# Shaping a nanobody for ribosomal protein uS15

The target is uS15, a protein of the small ribosomal subunit, and the binder is a nanobody. Its site on uS15 combines an exposed loop with neighbouring helices, offering aromatic rings, open backbone and charges of both signs.

Target sequence: MPITKEEKQKVIQEFARFPGDTGSTEVQVALLTLRINRLSEHLKVHKKDHHSHRGLLMMVGQRRRLLRYLQREDPERYRALIEKLGIRG

Starting nanobody: QVQLQESGGGLVEAGGSLRLSCLGSGLSSRIFTAGWFRQAPGKEREFVASISYFGDITNYADSVKGRFTISRDNAKNTVYLQMSSLKPEDTAVYYCAGDFPSSPVVWGQGTQVTVSS

Folding the sequences together gives this model.
Amino acid sequence: MPITKEEKQKVIQEFARFPGDTGSTEVQVALLTLRINRLSEHLKVHKKDHHSHRGLLMMVGQRRRLLRYLQREDPERYRALIEKLGIRG
Amino acid sequence: QVQLQESGGGLVEAGGSLRLSCLGSGLSSRIFTAGWFRQAPGKEREFVASISYFGDITNYADSVKGRFTISRDNAKNTVYLQMSSLKPEDTAVYYCAGDFPSSPVVWGQGTQVTVSS
């Protein structure tokens, strides 16, 4: 199930650091979280979709690297982000 | 304590080009997203372009897409806006904004760009 343009834009607006920001760490992590959650639900039904499972693992790794970077540079923004998204840091 | 200073504005003929610079003071090689905005007389400030810290994610307003290019040189702590095919409608004060890890978003004081017909 692809992410719609409307869903993507709603996430961007919620996490942007300023109007038009599409690339801050918060926006990138939020978009990855949306994609990860969607793909995880897909894989609960399509358990033999090994291609998508590989993609999920890559996105989880990418999100982890961004979160570790944010945690190092700004622990308070990191905590706010993981709390807002409901993810484990 | 963190400041942004725009430069490179001026008077240019329609169809011409300018390169704006946004220099950060007190910045290190820290993660931040940057953007350019503009405000013409009697109008609200509008988004022009943004760029992620690593430069791999950019965004442009439809009105400037294909004519303006945002870029950055992190070694110089500087963000650029290359403006080409300038039109009188591009006349405005151009502001730089920067997101800093331990700071609220910082705005520069602006640089005037005037495009004559």

All structures and binding effects here come from computation, not measurement. Each variant edits the template, meaning the best nanobody so far. Residues are numbered sequentially along each chain, not by an antibody scheme, and belong to the binder unless marked as the target's.

## 1. Pro101→Tyr

With Pro101→Tyr in CDR3, the nanobody is predicted to bind much more weakly. Proline only grazes target Glu73 and Asp74, yet the variant has no reliable binding pose. Proline's rigid ring may be holding the loop in shape.

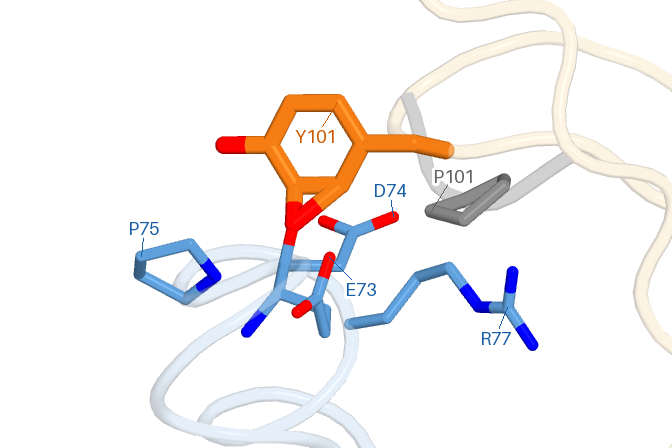
Pro101→Tyr, with the old side chain gray, the new one orange, and target Glu73, Asp74, Pro75 and Arg77 blue. In every panel, a dashed line is a polar contact in that particular model; only those that persist from model to model count as bonds in the text.

## 2. Thr58→Pro

Thr58→Pro in CDR2 is expected to reduce affinity. Threonine hardly reaches target Thr22, and the variant's placement is uncertain, so contacts explain little. Proline might distort the backbone between Ile57 and Asn59, which both touch the target.

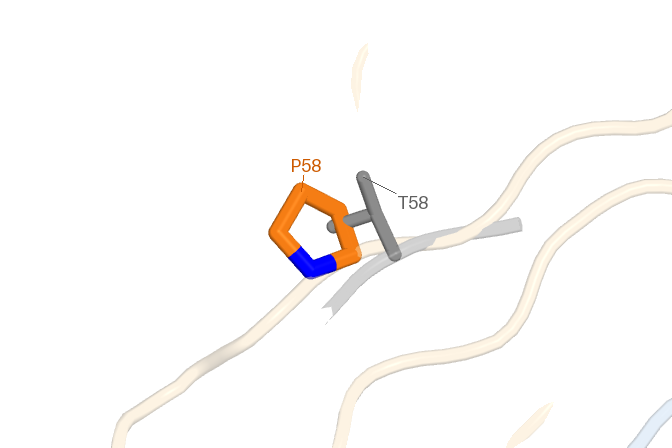
Thr58→Pro, with no target residue near enough to draw.

## 3. Ile57→Ala

Predicted affinity is lower with Ile57→Ala in CDR2. Isoleucine rests against target Gly23 and Gln28, while the alanine variant cannot be placed with confidence. A lone methyl group is probably too short to fill that space.

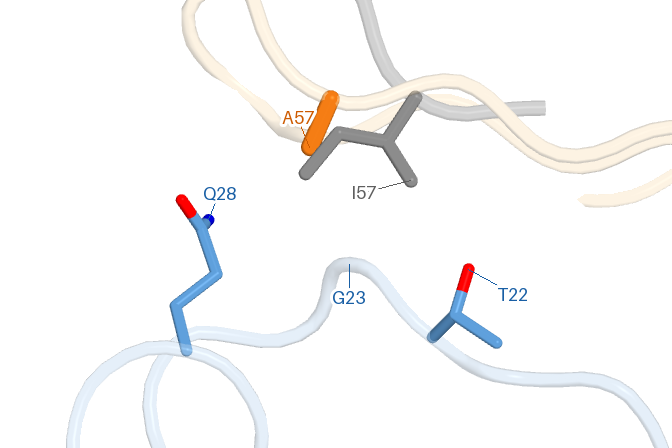
Ile57→Ala beside target Thr22, Gly23 and Gln28.

## 4. Ile31→Tyr

Ile31→Tyr in CDR1 makes binding far less likely, by the model. Isoleucine has no lasting contact with the target, and the variant has no dependable pose. The contacts leave this loss unexplained.

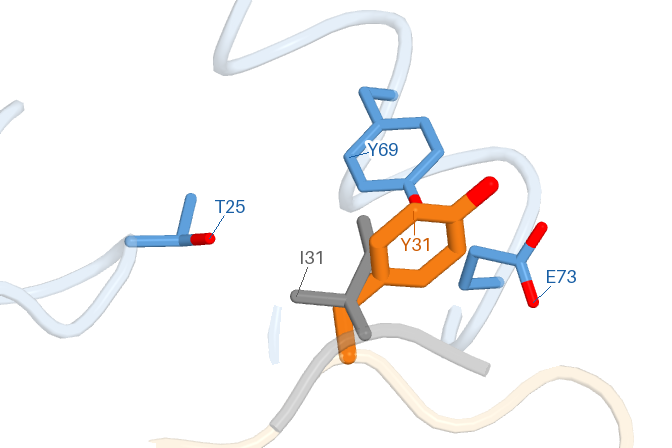
Ile31→Tyr laid onto the template's pose, with target Thr25, Tyr69 and Glu73.

## 5. Pro101→Leu

Pro101→Leu is expected to hurt considerably. As with tyrosine, proline's light touch on target Glu73 and Asp74 gives way to an uncertain complex. That two different replacements fare alike suggests proline's backbone constraint is what matters.

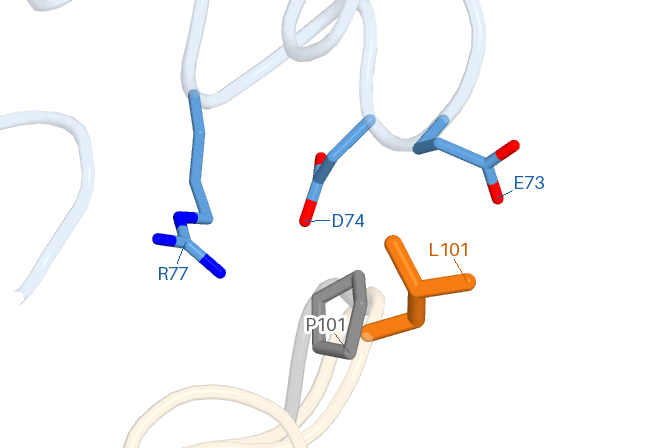
Pro101→Leu near target Glu73, Asp74 and Arg77.

## 6. Asp99→Pro

Asp99→Pro in CDR3 sharply lowers predicted affinity. Although near the like-charged target Glu26, aspartate lies against target Arg17 and forms salt bridges with both it and target Arg77. Proline cannot pair with those charges and may also bend the loop. No convincing pose emerges.

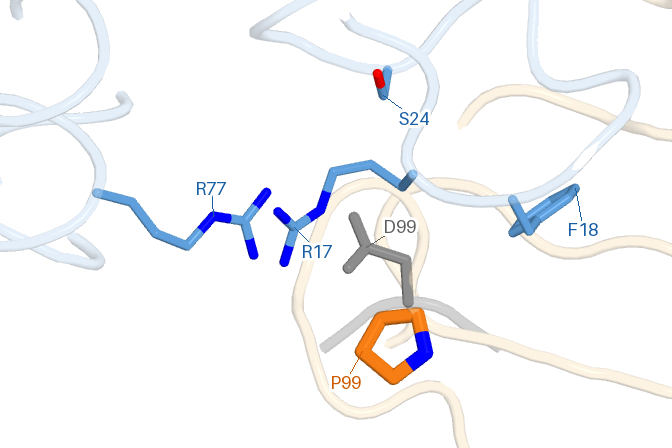
Asp99→Pro laid onto the template's pose, with target Arg17, Phe18, Ser24 and Arg77.

## 7. Asn59→Asp

The CDR2 variant Asn59→Asp is predicted to bind far more weakly. Asparagine hydrogen-bonds to the backbone of target Gly20 and leans on target Thr22. Aspartate is similar in shape but carries a charge and lacks the amide's hydrogen-bond donor, which may be why the model cannot settle on a complex.

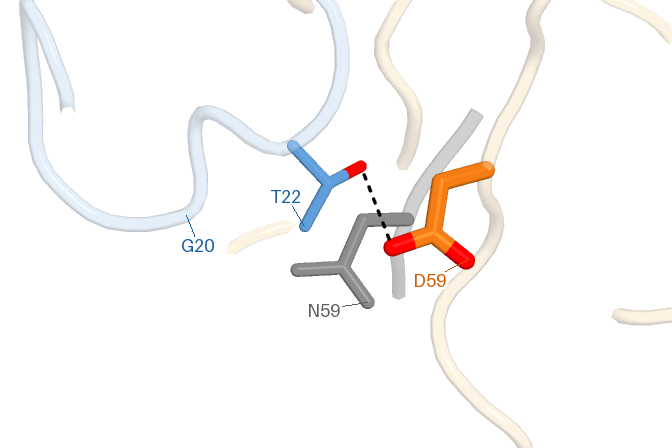
Asn59→Asp beside target Gly20 and Thr22.

## 8. Asp99→Gly and Ser102→His

Together, Asp99→Gly and Ser102→His in CDR3 are expected to reduce affinity greatly. Glycine gives up the salt bridges to target Arg17 and Arg77, while histidine replaces a serine that merely brushes target Asp74. The resulting pose is unreliable. The lost charge is a plausible cause, but the two edits cannot be separated.

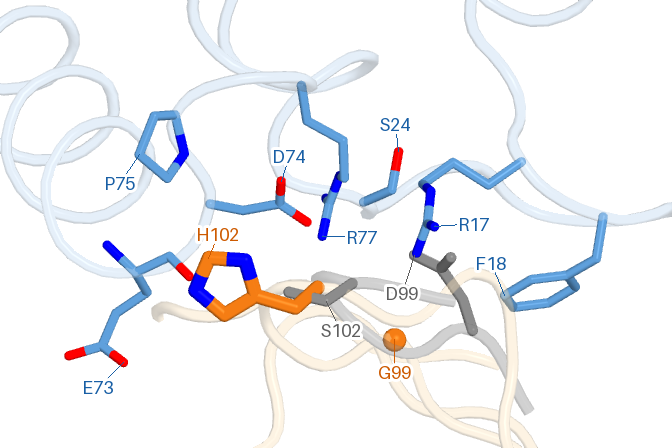
Asp99→Gly and Ser102→His among target residues including Arg17, Glu73, Asp74 and Arg77.

## 9. Ser102→Arg

With Ser102→Arg, the nanobody is predicted to bind more tightly. Where serine scarcely meets target Asp74, arginine packs against it and hydrogen-bonds to it through the binder's backbone. It also bonds to the backbone of target Glu73. A long, positive side chain plausibly suits this acidic patch, and the edit joins the template.

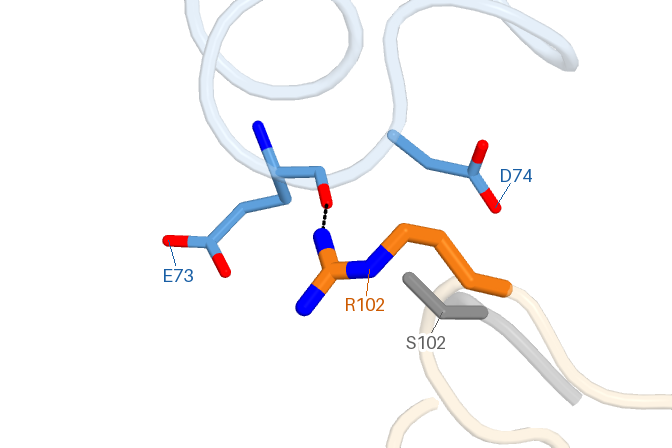
Ser102→Arg beside target Glu73 and Asp74.

## 10. Tyr53→Leu

Tyr53→Leu in CDR2 is expected to enhance affinity. The original tyrosine only skims target Tyr69, whereas leucine sits against it. The smaller hydrophobic side chain probably fits more easily beside that ring. Leu53 is carried forward with Arg102.

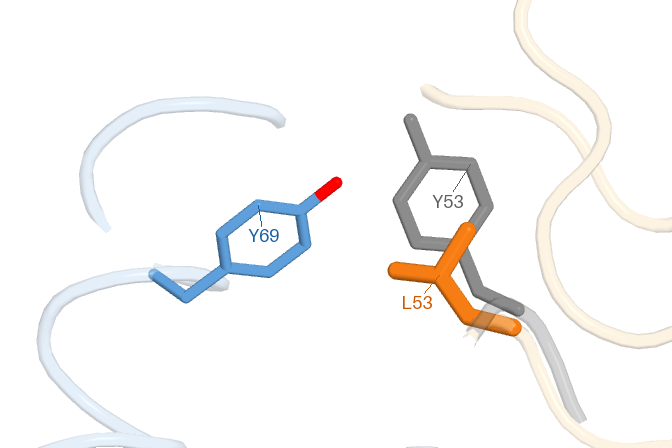
Tyr53→Leu next to target Tyr69.

## 11. Thr33→Val and Leu53→Pro

Predicted affinity is higher with Thr33→Val in CDR1 and Leu53→Pro in CDR2. In the template, threonine contacts target Phe18, Asp21 and Ser24, with a hydrogen bond to that serine's backbone. Valine, similar in shape but nonpolar, loses the bond, keeps the packing and adds target Arg17.

Proline trades leucine's packing for light touches on target Gly23, Ser24, Thr25, Gln28 and Tyr69. Elsewhere, binder Phe32 gains contact with target Arg77. The surfaces may fit more closely overall, though neither edit can take the credit alone. Both enter the template.

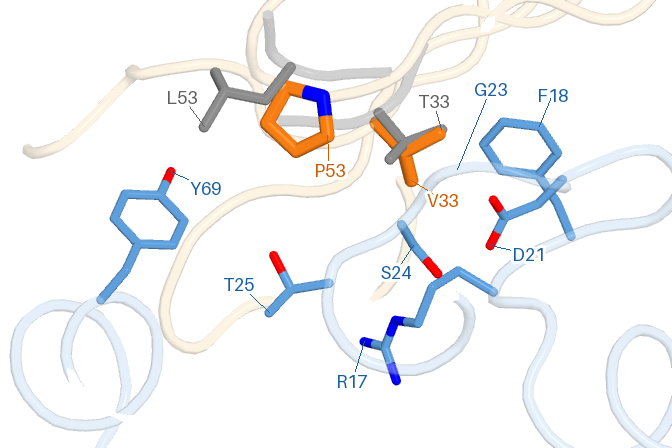
Thr33→Val and Leu53→Pro with target Arg17, Phe18, Asp21, Gly23, Ser24, Thr25 and Tyr69.

## 12. Phe54→Ala and Ile57→Tyr

Pairing Phe54→Ala with Ile57→Tyr in CDR2 makes binding less likely, by the model. Alanine loses phenylalanine's packing against target Tyr69. The new tyrosine keeps isoleucine's contact with target Gln28 but misses target Gly23. Either loss could contribute.

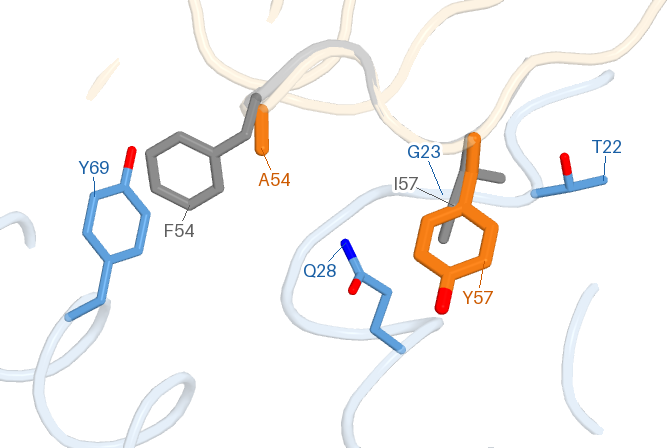
Phe54→Ala and Ile57→Tyr with target Thr22, Gly23, Gln28 and Tyr69.

## 13. Gly35→Asp

Gly35→Asp in CDR1 is expected to hurt badly. Glycine just reaches target Phe18, while aspartate puts a negative charge near target Asp21, and the nanobody shifts. Binder Val33 leaves target Arg17, Phe18 and Asp21 for target Gly23. Binder Pro53 meets target Leu66, and binder Arg30 approaches the like-charged target Arg72. Added bulk and repulsion probably both disturb the fit.

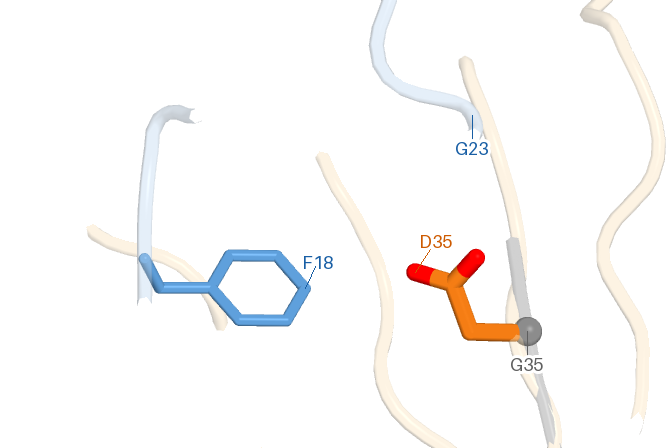
Gly35→Asp with target Phe18 and Gly23, the old binder laid onto the new pose.

## 14. Asp99→Arg

Predicted affinity falls steeply with Asp99→Arg. A positive side chain replaces the acid that bridges target Arg17 and Arg77, and no trustworthy pose remains. Attraction has probably become repulsion. As in the proline and glycine variants, removing this acid goes with a large loss.

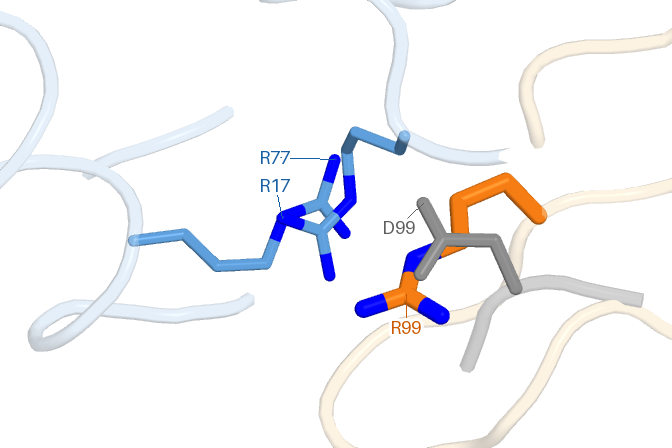
Asp99→Arg beside target Arg17 and Arg77.

## 15. Ile57→Trp

The Ile57→Trp variant is predicted to bind more weakly. Tryptophan lies against target Thr22 instead of isoleucine's partners, target Gly23 and Gln28. Taken with the alanine and tyrosine variants, this suggests a spot suited to a medium-sized side chain.

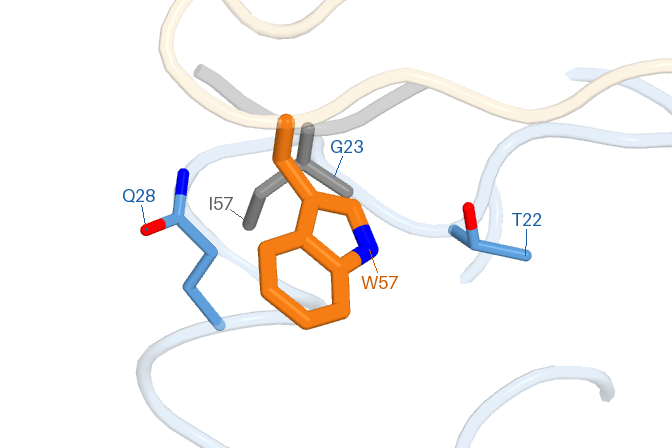
Ile57→Trp near target Thr22, Gly23 and Gln28.

## 16. Arg30→Tyr and Ser50→Asn

Combining Arg30→Tyr in CDR1 with Ser50→Asn in CDR2 leaves the nanobody much less likely to bind, by the model. Arginine forms a salt bridge with target Glu73, while serine touches target Phe18 and hydrogen-bonds to the backbone of target Gly20. Tyrosine removes the charge and asparagine may crowd the target loop, but with two edits and a doubtful pose, the cause stays open.

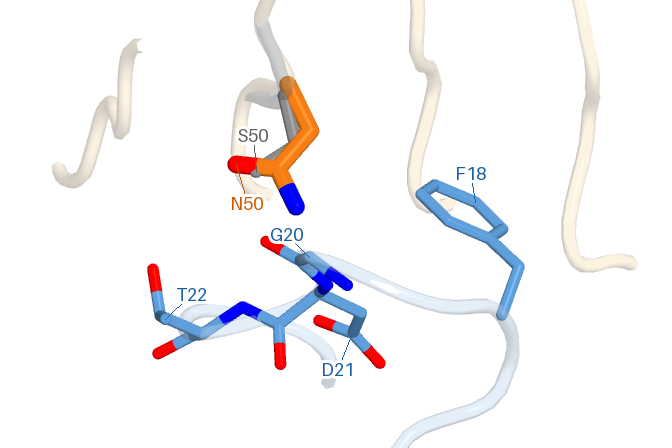
Ser50→Asn laid onto the template's pose, with target Phe18, Gly20, Asp21 and Thr22.

## 17. Phe32→Tyr and Pro53→Tyr

Phe32→Tyr in CDR1 plus Pro53→Tyr in CDR2 is expected to reduce affinity substantially. Position 32 swaps packing against target Tyr69, Glu73 and Arg77 for a hydrogen bond to that glutamate. Position 53 loses proline's light touches and finds no steady partner. Binder Ile57 gains target Thr22, but binder Phe54 loses target Tyr69. Whichever edit is responsible, the new contacts apparently cannot offset the lost packing.

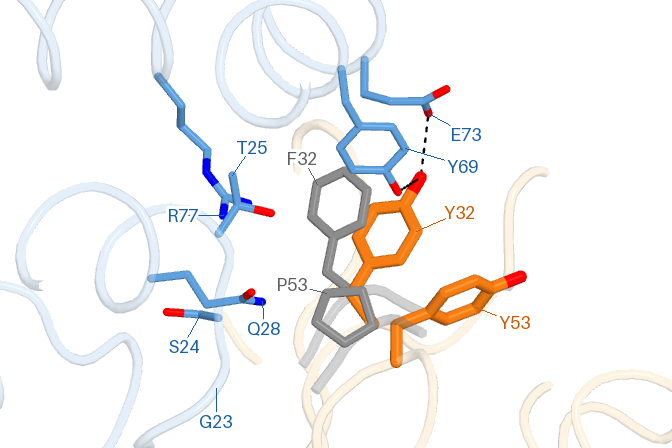
Phe32→Tyr and Pro53→Tyr among target residues including Gly23, Gln28, Tyr69, Glu73 and Arg77.

## 18. Ser52→Pro

Predicted affinity is far lower with Ser52→Pro in CDR2. Both residues rest on target Gly23, but binder Ile57 loses its own contact there. That hardly explains so large a drop, and proline may also strain the loop.

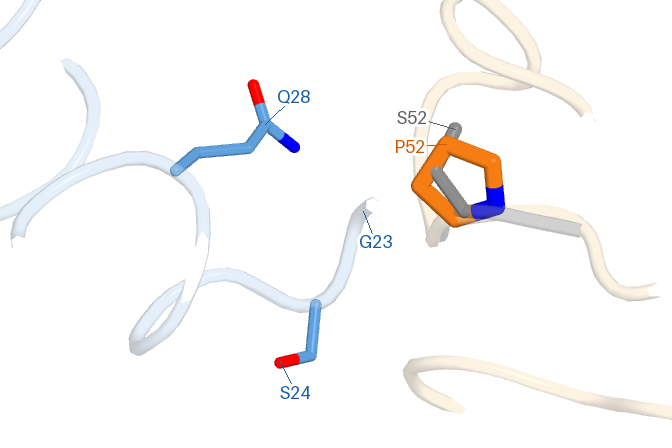
Ser52→Pro beside target Gly23, Ser24 and Gln28.

## What uS15 wants from a binder

The best design is variant 11, carrying Thr33→Val, Tyr53→Pro and Ser102→Arg. Its interface is confidently modelled, and it is predicted to bind much more tightly than the starting nanobody.

Final nanobody: QVQLQESGGGLVEAGGSLRLSCLGSGLSSRIFVAGWFRQAPGKEREFVASISPFGDITNYADSVKGRFTISRDNAKNTVYLQMSSLKPEDTAVYYCAGDFPRSPVVWGQGTQVTVSS

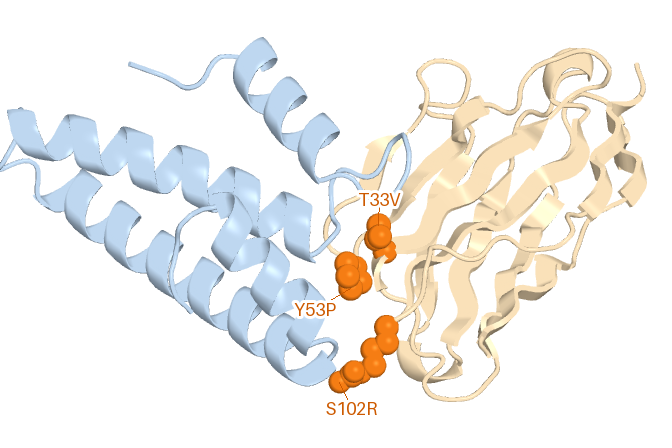
The final complex, with the target pale blue, the binder pale orange and the changed side chains as orange spheres.

Along the target loop, the predictions favor close, largely nonpolar packing. Binder Val33, Val105 and framework Phe37 gather around target Phe18, framework Phe47 covers target Gly20, and medium-sized Ile57 spans target Gly23 and Gln28. The small polar residues Ser50 and Asn59 hydrogen-bond to the backbone of target Gly20.

Toward the helices, they favor aromatic packing and complementary charge. Binder Phe32 and Phe54 meet target Tyr69, and position 53 fares better with leucine, or proline alongside Val33, than with tyrosine. Binder Asp99 bridges target Arg17 and Arg77, and Arg30 pairs with target Glu73. Arginine is also favored at 102, though only its backbone bond to target Asp74 persists in the final model.

The predictions argue against removing the acid at binder position 99, adding one at 35 or 59, or putting tyrosine at 31. They also discourage replacing Pro101, introducing proline at 52 or 58, and making Ile57 much smaller or larger.